# Mutating a helical minibinder against a lactose-specific EIIA protein

## The starting design

The starting design is a 92-residue minibinder that lays three helices against a helical face of its target, the lactose-specific EIIA component of the phosphotransferase system (PTS).

Target sequence: MKKEDVCMLGFEIVAYAGDARSALLDALSKAKEGHFEEAQELIAEAQENIKNAHKTQTDMLAKEASGDDIEMSFIMIHGQDHLMTTLLLKDLVEHIIYLYKKG

Starting binder sequence: GLSLKELLKILAEEFSEFEDPFEKFVRKHSDDPKTAKKQIKRFKTAVKALENPDGKNSEARIINYLEFLADVAAYFGDPDIADIVDLLLSLQ

In silico complex, binder last:
């Protein structure tokens, strides 16, 4: 893959992971206010965005494993850090919402 | 001095200059036209959100859009805008 194509995929991952991250933060805000149905809708939005980001990553891993020469891109690395931190946040959000429900 | 909201509007004007090069880039390098359209719409949505920071968007959404546009600006050759965004976010 050419560097510009990798950069485009990096922007896609940044976009999807960022949209998921902001939705998860909004879900926490809604749960804090006791609006648990709205929080679950926002978590579903985040899950869909994470799925799209992960698919982009998985498709690239498959190309690399098949022997495609994939050029390094700083935007792709940035996309990966967004995706990893967003996945961690998603796991924590479920625990934090549980605490708000017991509250 | 400038309010945060006035600064966001100024940054939105600066970021709007990258709409054409970003659109050309995503159309050239996307796997399909639907992906390109989605990214172009996201760029436009992000700029509009900064133009009206009192709108429906949460702080988390505004920060998300700002970070995305800063990445675009840095990629297309204005890394000083990205530094300004980093400074702004550090003042929270």

At one end of the interface, binder residues F25, V26, H29, V72 and Y75 gather around the target's C7, M8 and F11. In the middle, binder Q39 meets target M8 and E12, F68 covers target A15, and R42 and N64 engage target D19. At the far end, binder R61 forms salt bridges with target D26 and E45.

Every structure here, and every gain, loss or lack of change, is computed rather than measured. Each candidate is compared with its parent, the best design up to that point.

## R61K

With R61K, in binder helix 3, predicted binding is essentially unchanged. Arginine pairs with target D26 and E45, whereas the shorter lysine only grazes target S22 and D26. These salt bridges apparently contribute little, perhaps because water competes well for the charges. The parent is retained.

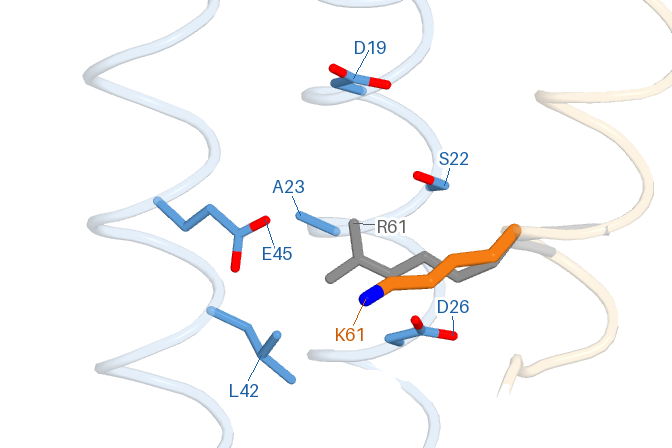
R61K near target S22, D26 and E45, with the old side chain in gray, the new one in orange and target residues in blue. Only one of the repeated predictions is pictured each time, with dashes for its possible hydrogen bonds; only those that persist from model to model count as bonds in the text.

## Q39E

Q39E, in helix 2, ranks level with the parent. Glutamate is about the size of glutamine and rests against the same target residues, M8 and E12. The added negative charge has no evident cost or benefit, and Q39 stays.

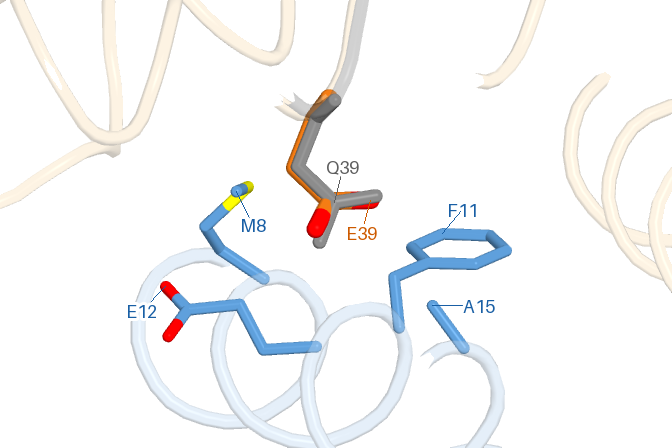
Q39E beside target M8, F11, E12 and A15.

## F68W

F68W, in helix 3, has no appreciable effect on predicted affinity. Tryptophan keeps the contact with target A15, reaches V14 and hydrogen-bonds to the backbone of F11. Binder F25 meanwhile loses target C7, which may offset those gains. The mutation is not kept.

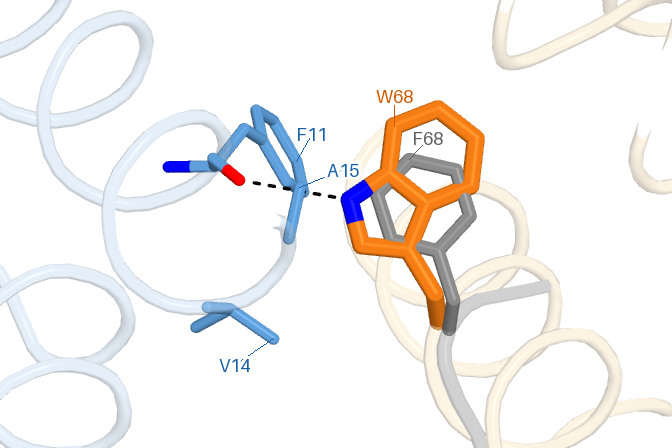
F68W with target F11, V14 and A15.

## T35R

T35R, in helix 2, is expected to enhance affinity. Threonine scarcely reaches target M8 and E12, but the long, positively charged arginine forms a salt bridge with E12, the likely source of the gain. Nearby, binder S30 picks up target M8 as Q39 releases it, and binder R42 settles against target D19. This candidate becomes the parent.

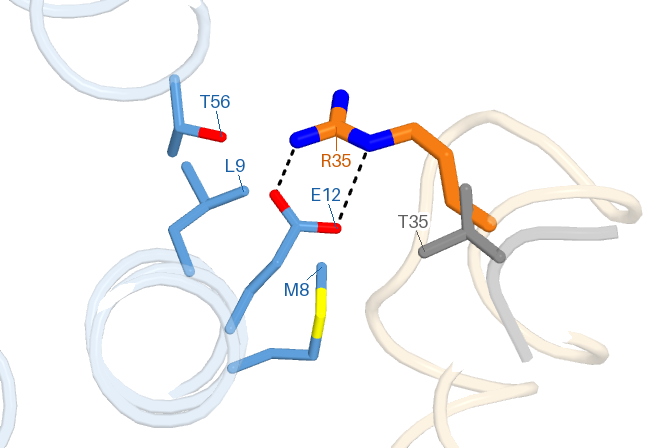
T35R among target M8, L9, E12 and T56.

## F25L, H29A, R61H and Y75F

Together, F25L, H29A, R61H and Y75F are predicted to destabilize the complex severely. In helix 1, leucine keeps target E4 and F11 but loses the C7 and M8 contacts of F25, while alanine cannot replace the hydrogen bond from H29 to target D5. In helix 3, H61 trades salt bridges for a hydrogen bond to target D26, and F75 preserves the contacts with target C7 and F11.

Thinner packing in helix 1 is a plausible cause, although no mutation is tested alone. The parent stands.

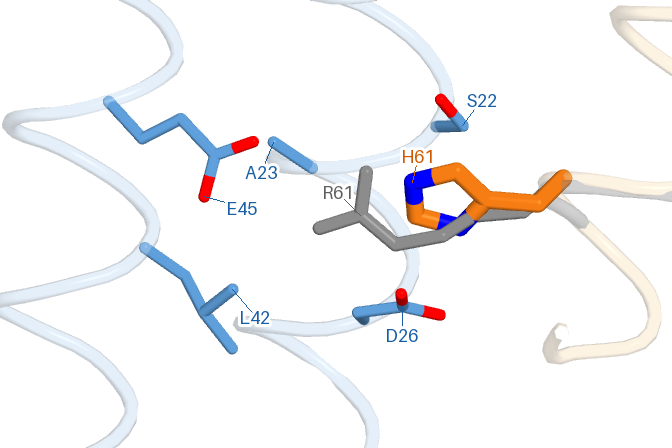
R61H near target S22, D26 and E45.

## Q39L, R42L, D71A and V72A

The candidate carrying Q39L, R42L, D71A and V72A ranks lower. L39 adds contact with target F11, but L42 gives up the salt bridge to target D19, A71 loses the hydrogen bond to target H78, and A72 retreats from F11. Binder K38 also loses its hydrogen bond and packing with target Y16. The new nonpolar contact may not repay these polar losses, and the set is discarded.

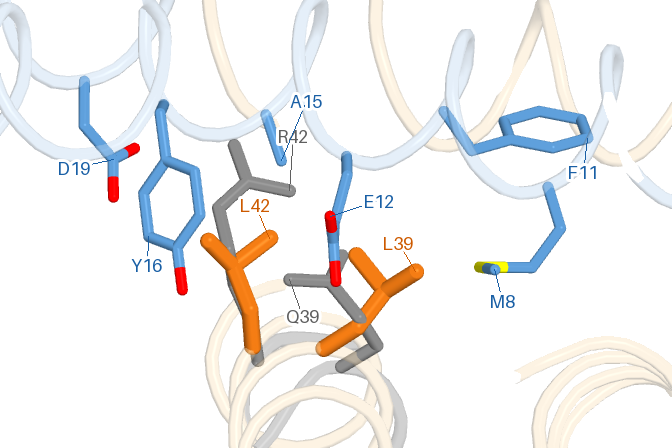
Q39L and R42L facing target F11, E12, A15 and D19.

## F25L, N64D, Y65T and D71F

Combining F25L, N64D, Y65T and D71F is expected to reduce affinity sharply. Binder L25 again misses target C7 and M8. D64 hydrogen-bonds to the backbone of target S22 instead of to D19, whose negative charge it now shares. T65 loses a marginal contact with D19, and F71 replaces the hydrogen bond to target H78 with packing against I75 and H78.

F25L has now appeared in two large losses, which makes it a suspect without isolating it. The parent is unchanged.

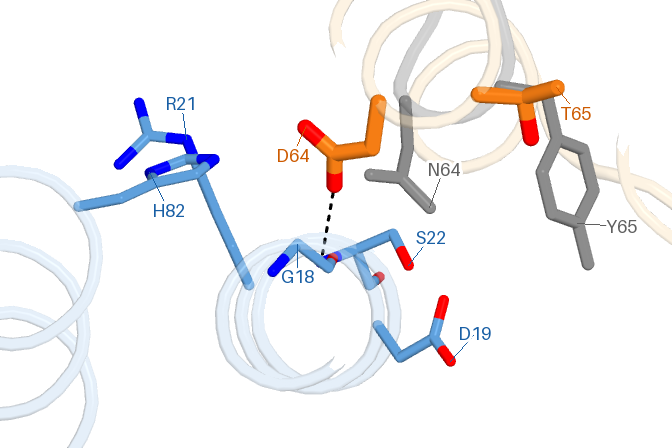
N64D and Y65T near target G18, D19 and S22.

## S30A

S30A, in the loop after helix 1, leaves predicted binding about where it was. Alanine touches target M8 just as serine does, suggesting that the hydroxyl is dispensable. Binder R42 loses some packing against target D19 at no apparent cost. Serine stays.

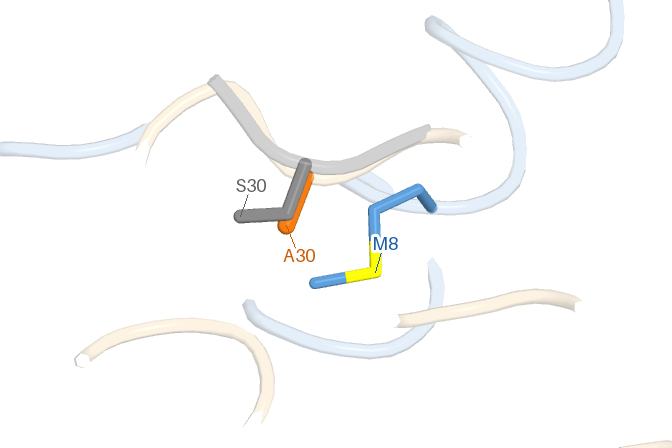
S30A next to target M8.

## R35E, R61L, Y65W and V72I

With R35E, R61L, Y65W and V72I, predicted binding is greatly reduced. E35 gains a hydrogen bond to target Y16, but puts a negative charge beside target E12, where arginine supplied a positive one. L61 abandons the salt bridges to target D26 and E45, W65 finds no lasting contact, and I72 meets target F11 as valine did. Charge reversal at position 35 is a reasonable explanation, though the other mutations may contribute. None is kept.

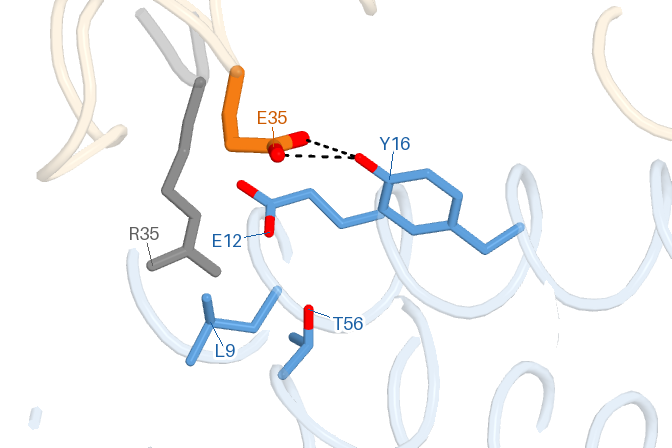
R35E near target E12, Y16 and T56.

## N64Y

N64Y, in helix 3, is predicted to impair binding. Tyrosine retains the contact with target G18 and a hydrogen bond to D19, gives up S22, and adds packing against A15 and D19 and a hydrogen bond to the A15 backbone. The contacts do not readily explain the loss; the ring may be too bulky where the helices approach closely. N64 remains.

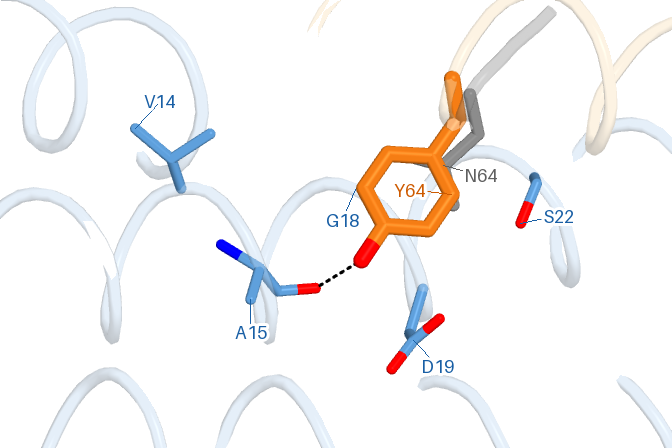
N64Y against target A15, G18, D19 and S22.

## R35L

R35L ranks lower than the parent. Leucine merely brushes target E12 and Y16 and cannot form a salt bridge. Since threonine also ranks below arginine, this single mutation supports the inference that position 35 benefits from a long side chain that pairs with E12. Arginine is retained.

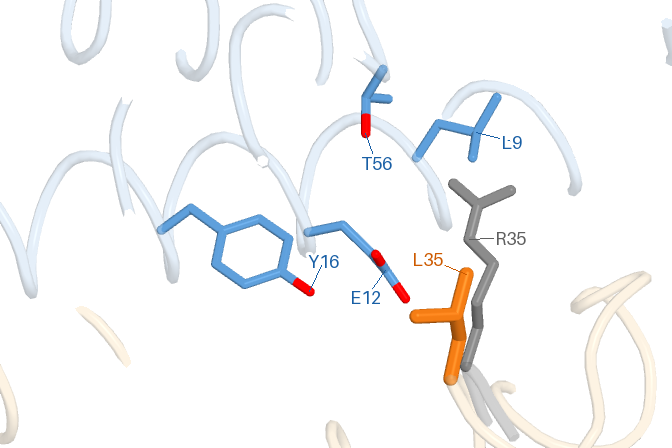
R35L near target L9, E12 and Y16.

## A12G, D31P, G55P and V72A

The combination of A12G, D31P, G55P and V72A is predicted to stabilize the complex. In the loop after helix 1, D31 only skims target K63, whereas the nonpolar ring of P31 rests on target L9. Binder positions 12 and 55 have no lasting target contact before or after. A72 largely withdraws from target F11, while binder F68 gains F11 and V14, possibly by using the vacated space.

The prolines may also stiffen their loops, but no single mutation can be credited. V72A, present in an earlier lower-ranking set, is evidently acceptable in this company. All four mutations pass into the new parent.

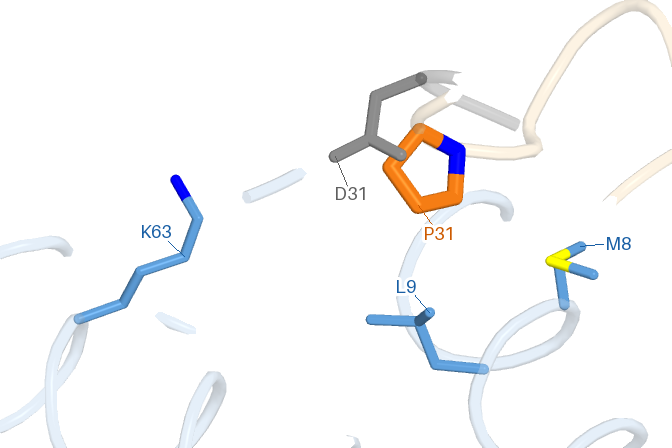
D31P with target M8, L9 and K63.

## R61K in the new parent

R61K is again neutral for predicted binding. In this parent, arginine bridges only to target E45, and lysine exchanges that interaction for a glancing contact with target S22. The result reinforces the view that this salt bridge adds little. R61 stays.

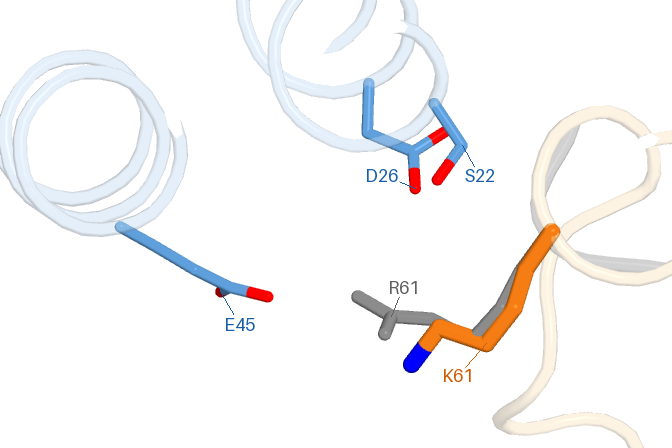
R61K near target S22, D26 and E45.

## P31A, K38Y, Q39M and F68W

Introducing P31A, K38Y, Q39M and F68W is expected to reduce affinity. A31 loses target L9. Y38 stays against target Y16 but shifts its hydrogen bond from Y16 to D19, and M39 spreads from target E12 across M8, F11 and A15. W68 again bonds to the target F11 backbone, while binder F25 loses target C7 and S30 loses M8.

Larger side chains in the middle may disturb neighboring contacts, or the missing proline may matter; this candidate cannot separate the two. The parent is kept.

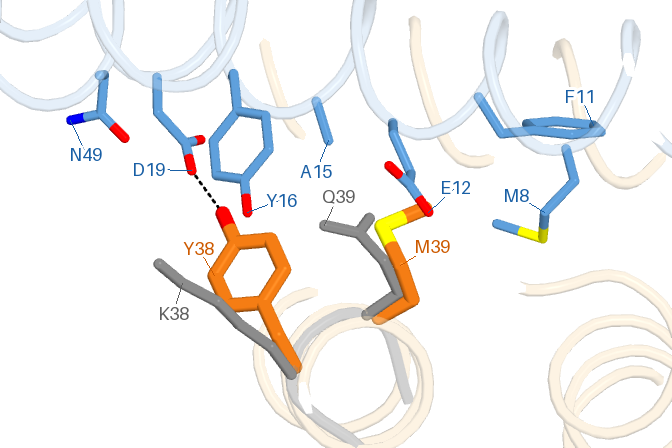
Q39M and K38Y facing target M8, F11, E12, A15, Y16 and D19.

## R35K, K38F, Q39R and Y75D

The candidate with R35K, K38F, Q39R and Y75D ranks far lower. It cannot be placed reliably on the target, so its new contacts are unknown. In the parent, R35 pairs with target E12 and hydrogen-bonds to T56, K38 engages target Y16, Q39 touches E12, and Y75 covers target C7 and F11. Replacing that last ring with a charge could be especially costly on a nonpolar surface, but this remains conjecture. The set is dropped.

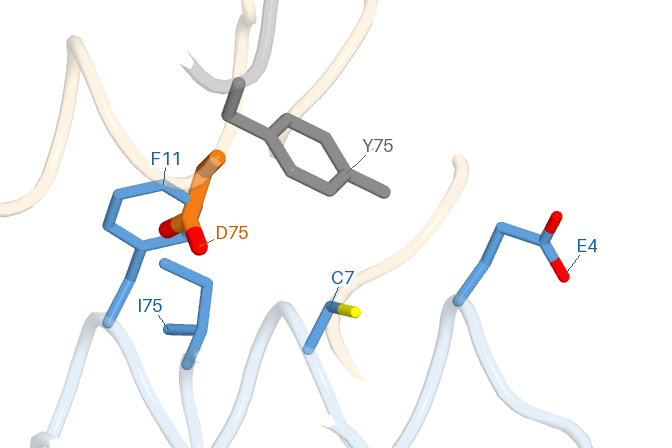
Y75D near target E4, C7, F11 and I75, with the candidate superimposed on the parent's pose.

## S30A in the new parent

Predicted binding is effectively unchanged by S30A in this background too. Alanine preserves the contact with target M8, so either small side chain seems adequate. S30 is retained.

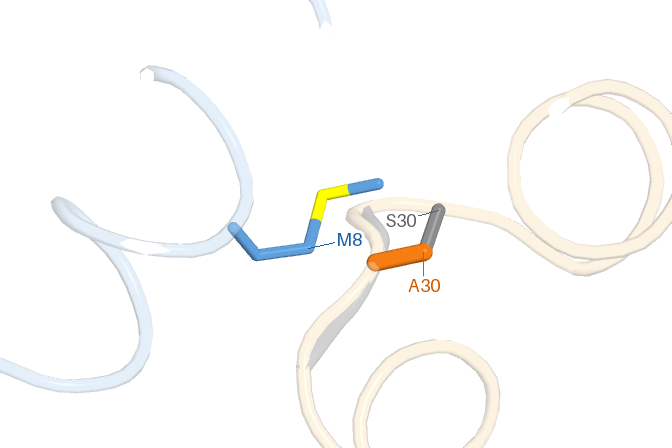
S30A beside target M8.

## S30V

S30V is predicted to destabilize the complex. Valine still touches target M8, but the surrounding contacts shift. Binder V26 gains M8 and H29 gains a hydrogen bond to target E4, while F25 loses target C7 and F11 and P31 loses L9. Because serine and alanine both fit, the branched side chain probably crowds this corner. The parent is kept.

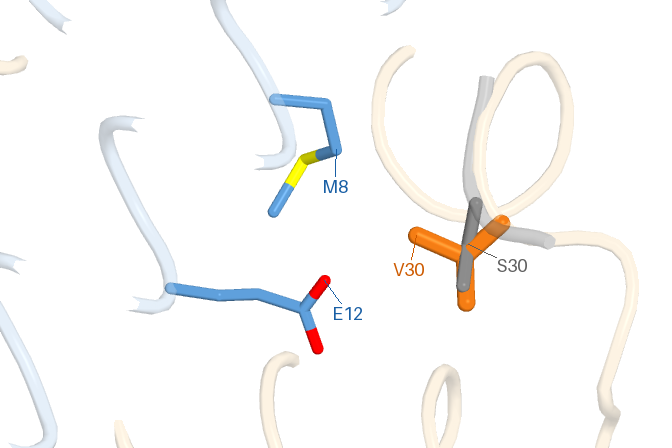
S30V near target M8 and E12.

## The resulting design

The best design carries A12G, D31P, T35R, G55P and V72A. It ranks far higher than the starting design, and its interface is predicted with confidence.

Final binder sequence: GLSLKELLKILGEEFSEFEDPFEKFVRKHSPDPKRAKKQIKRFKTAVKALENPDPKNSEARIINYLEFLADAAAYFGDPDIADIVDLLLSLQ

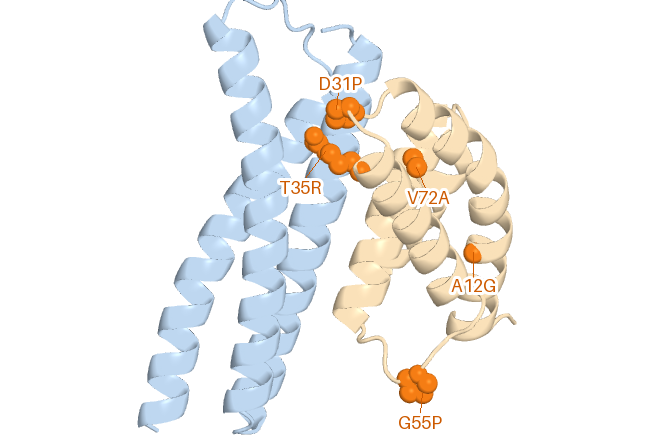
The whole final complex, with the target in pale blue, the binder in pale orange and side chains that differ from the start as orange spheres.

## What this target asks of a binder

The predictions favor aromatic cover for the nonpolar patch formed by target C7, M8, F11, V14 and A15, supplied by binder F25, F68 and Y75. Beside it, they favor serine or alanine at binder position 30. Proline at 31, against target L9, and alanine at 72 are supported only as part of a group.

Among the polar contacts, the clearest preference is for arginine at binder position 35, opposite target E12. A compact asparagine at 64 is preferred to tyrosine beside target G18 and D19. The best design also pairs binder H29 with target D5, K38 with Y16, R42 with D19 and D71 with H78, although their individual worth is untested. Binder position 61 accepts lysine, 39 accepts glutamate and 68 accepts tryptophan, all without predicted gain.

The predictions argue against leucine or threonine at binder position 35, valine at 30 and tyrosine at 64. Less directly, they discourage shrinking F25 or placing acidic residues at 35, 64 or 75. Extra contacts alone are a poor guide on this surface, where a larger side chain can gain its own while its neighbors lose theirs.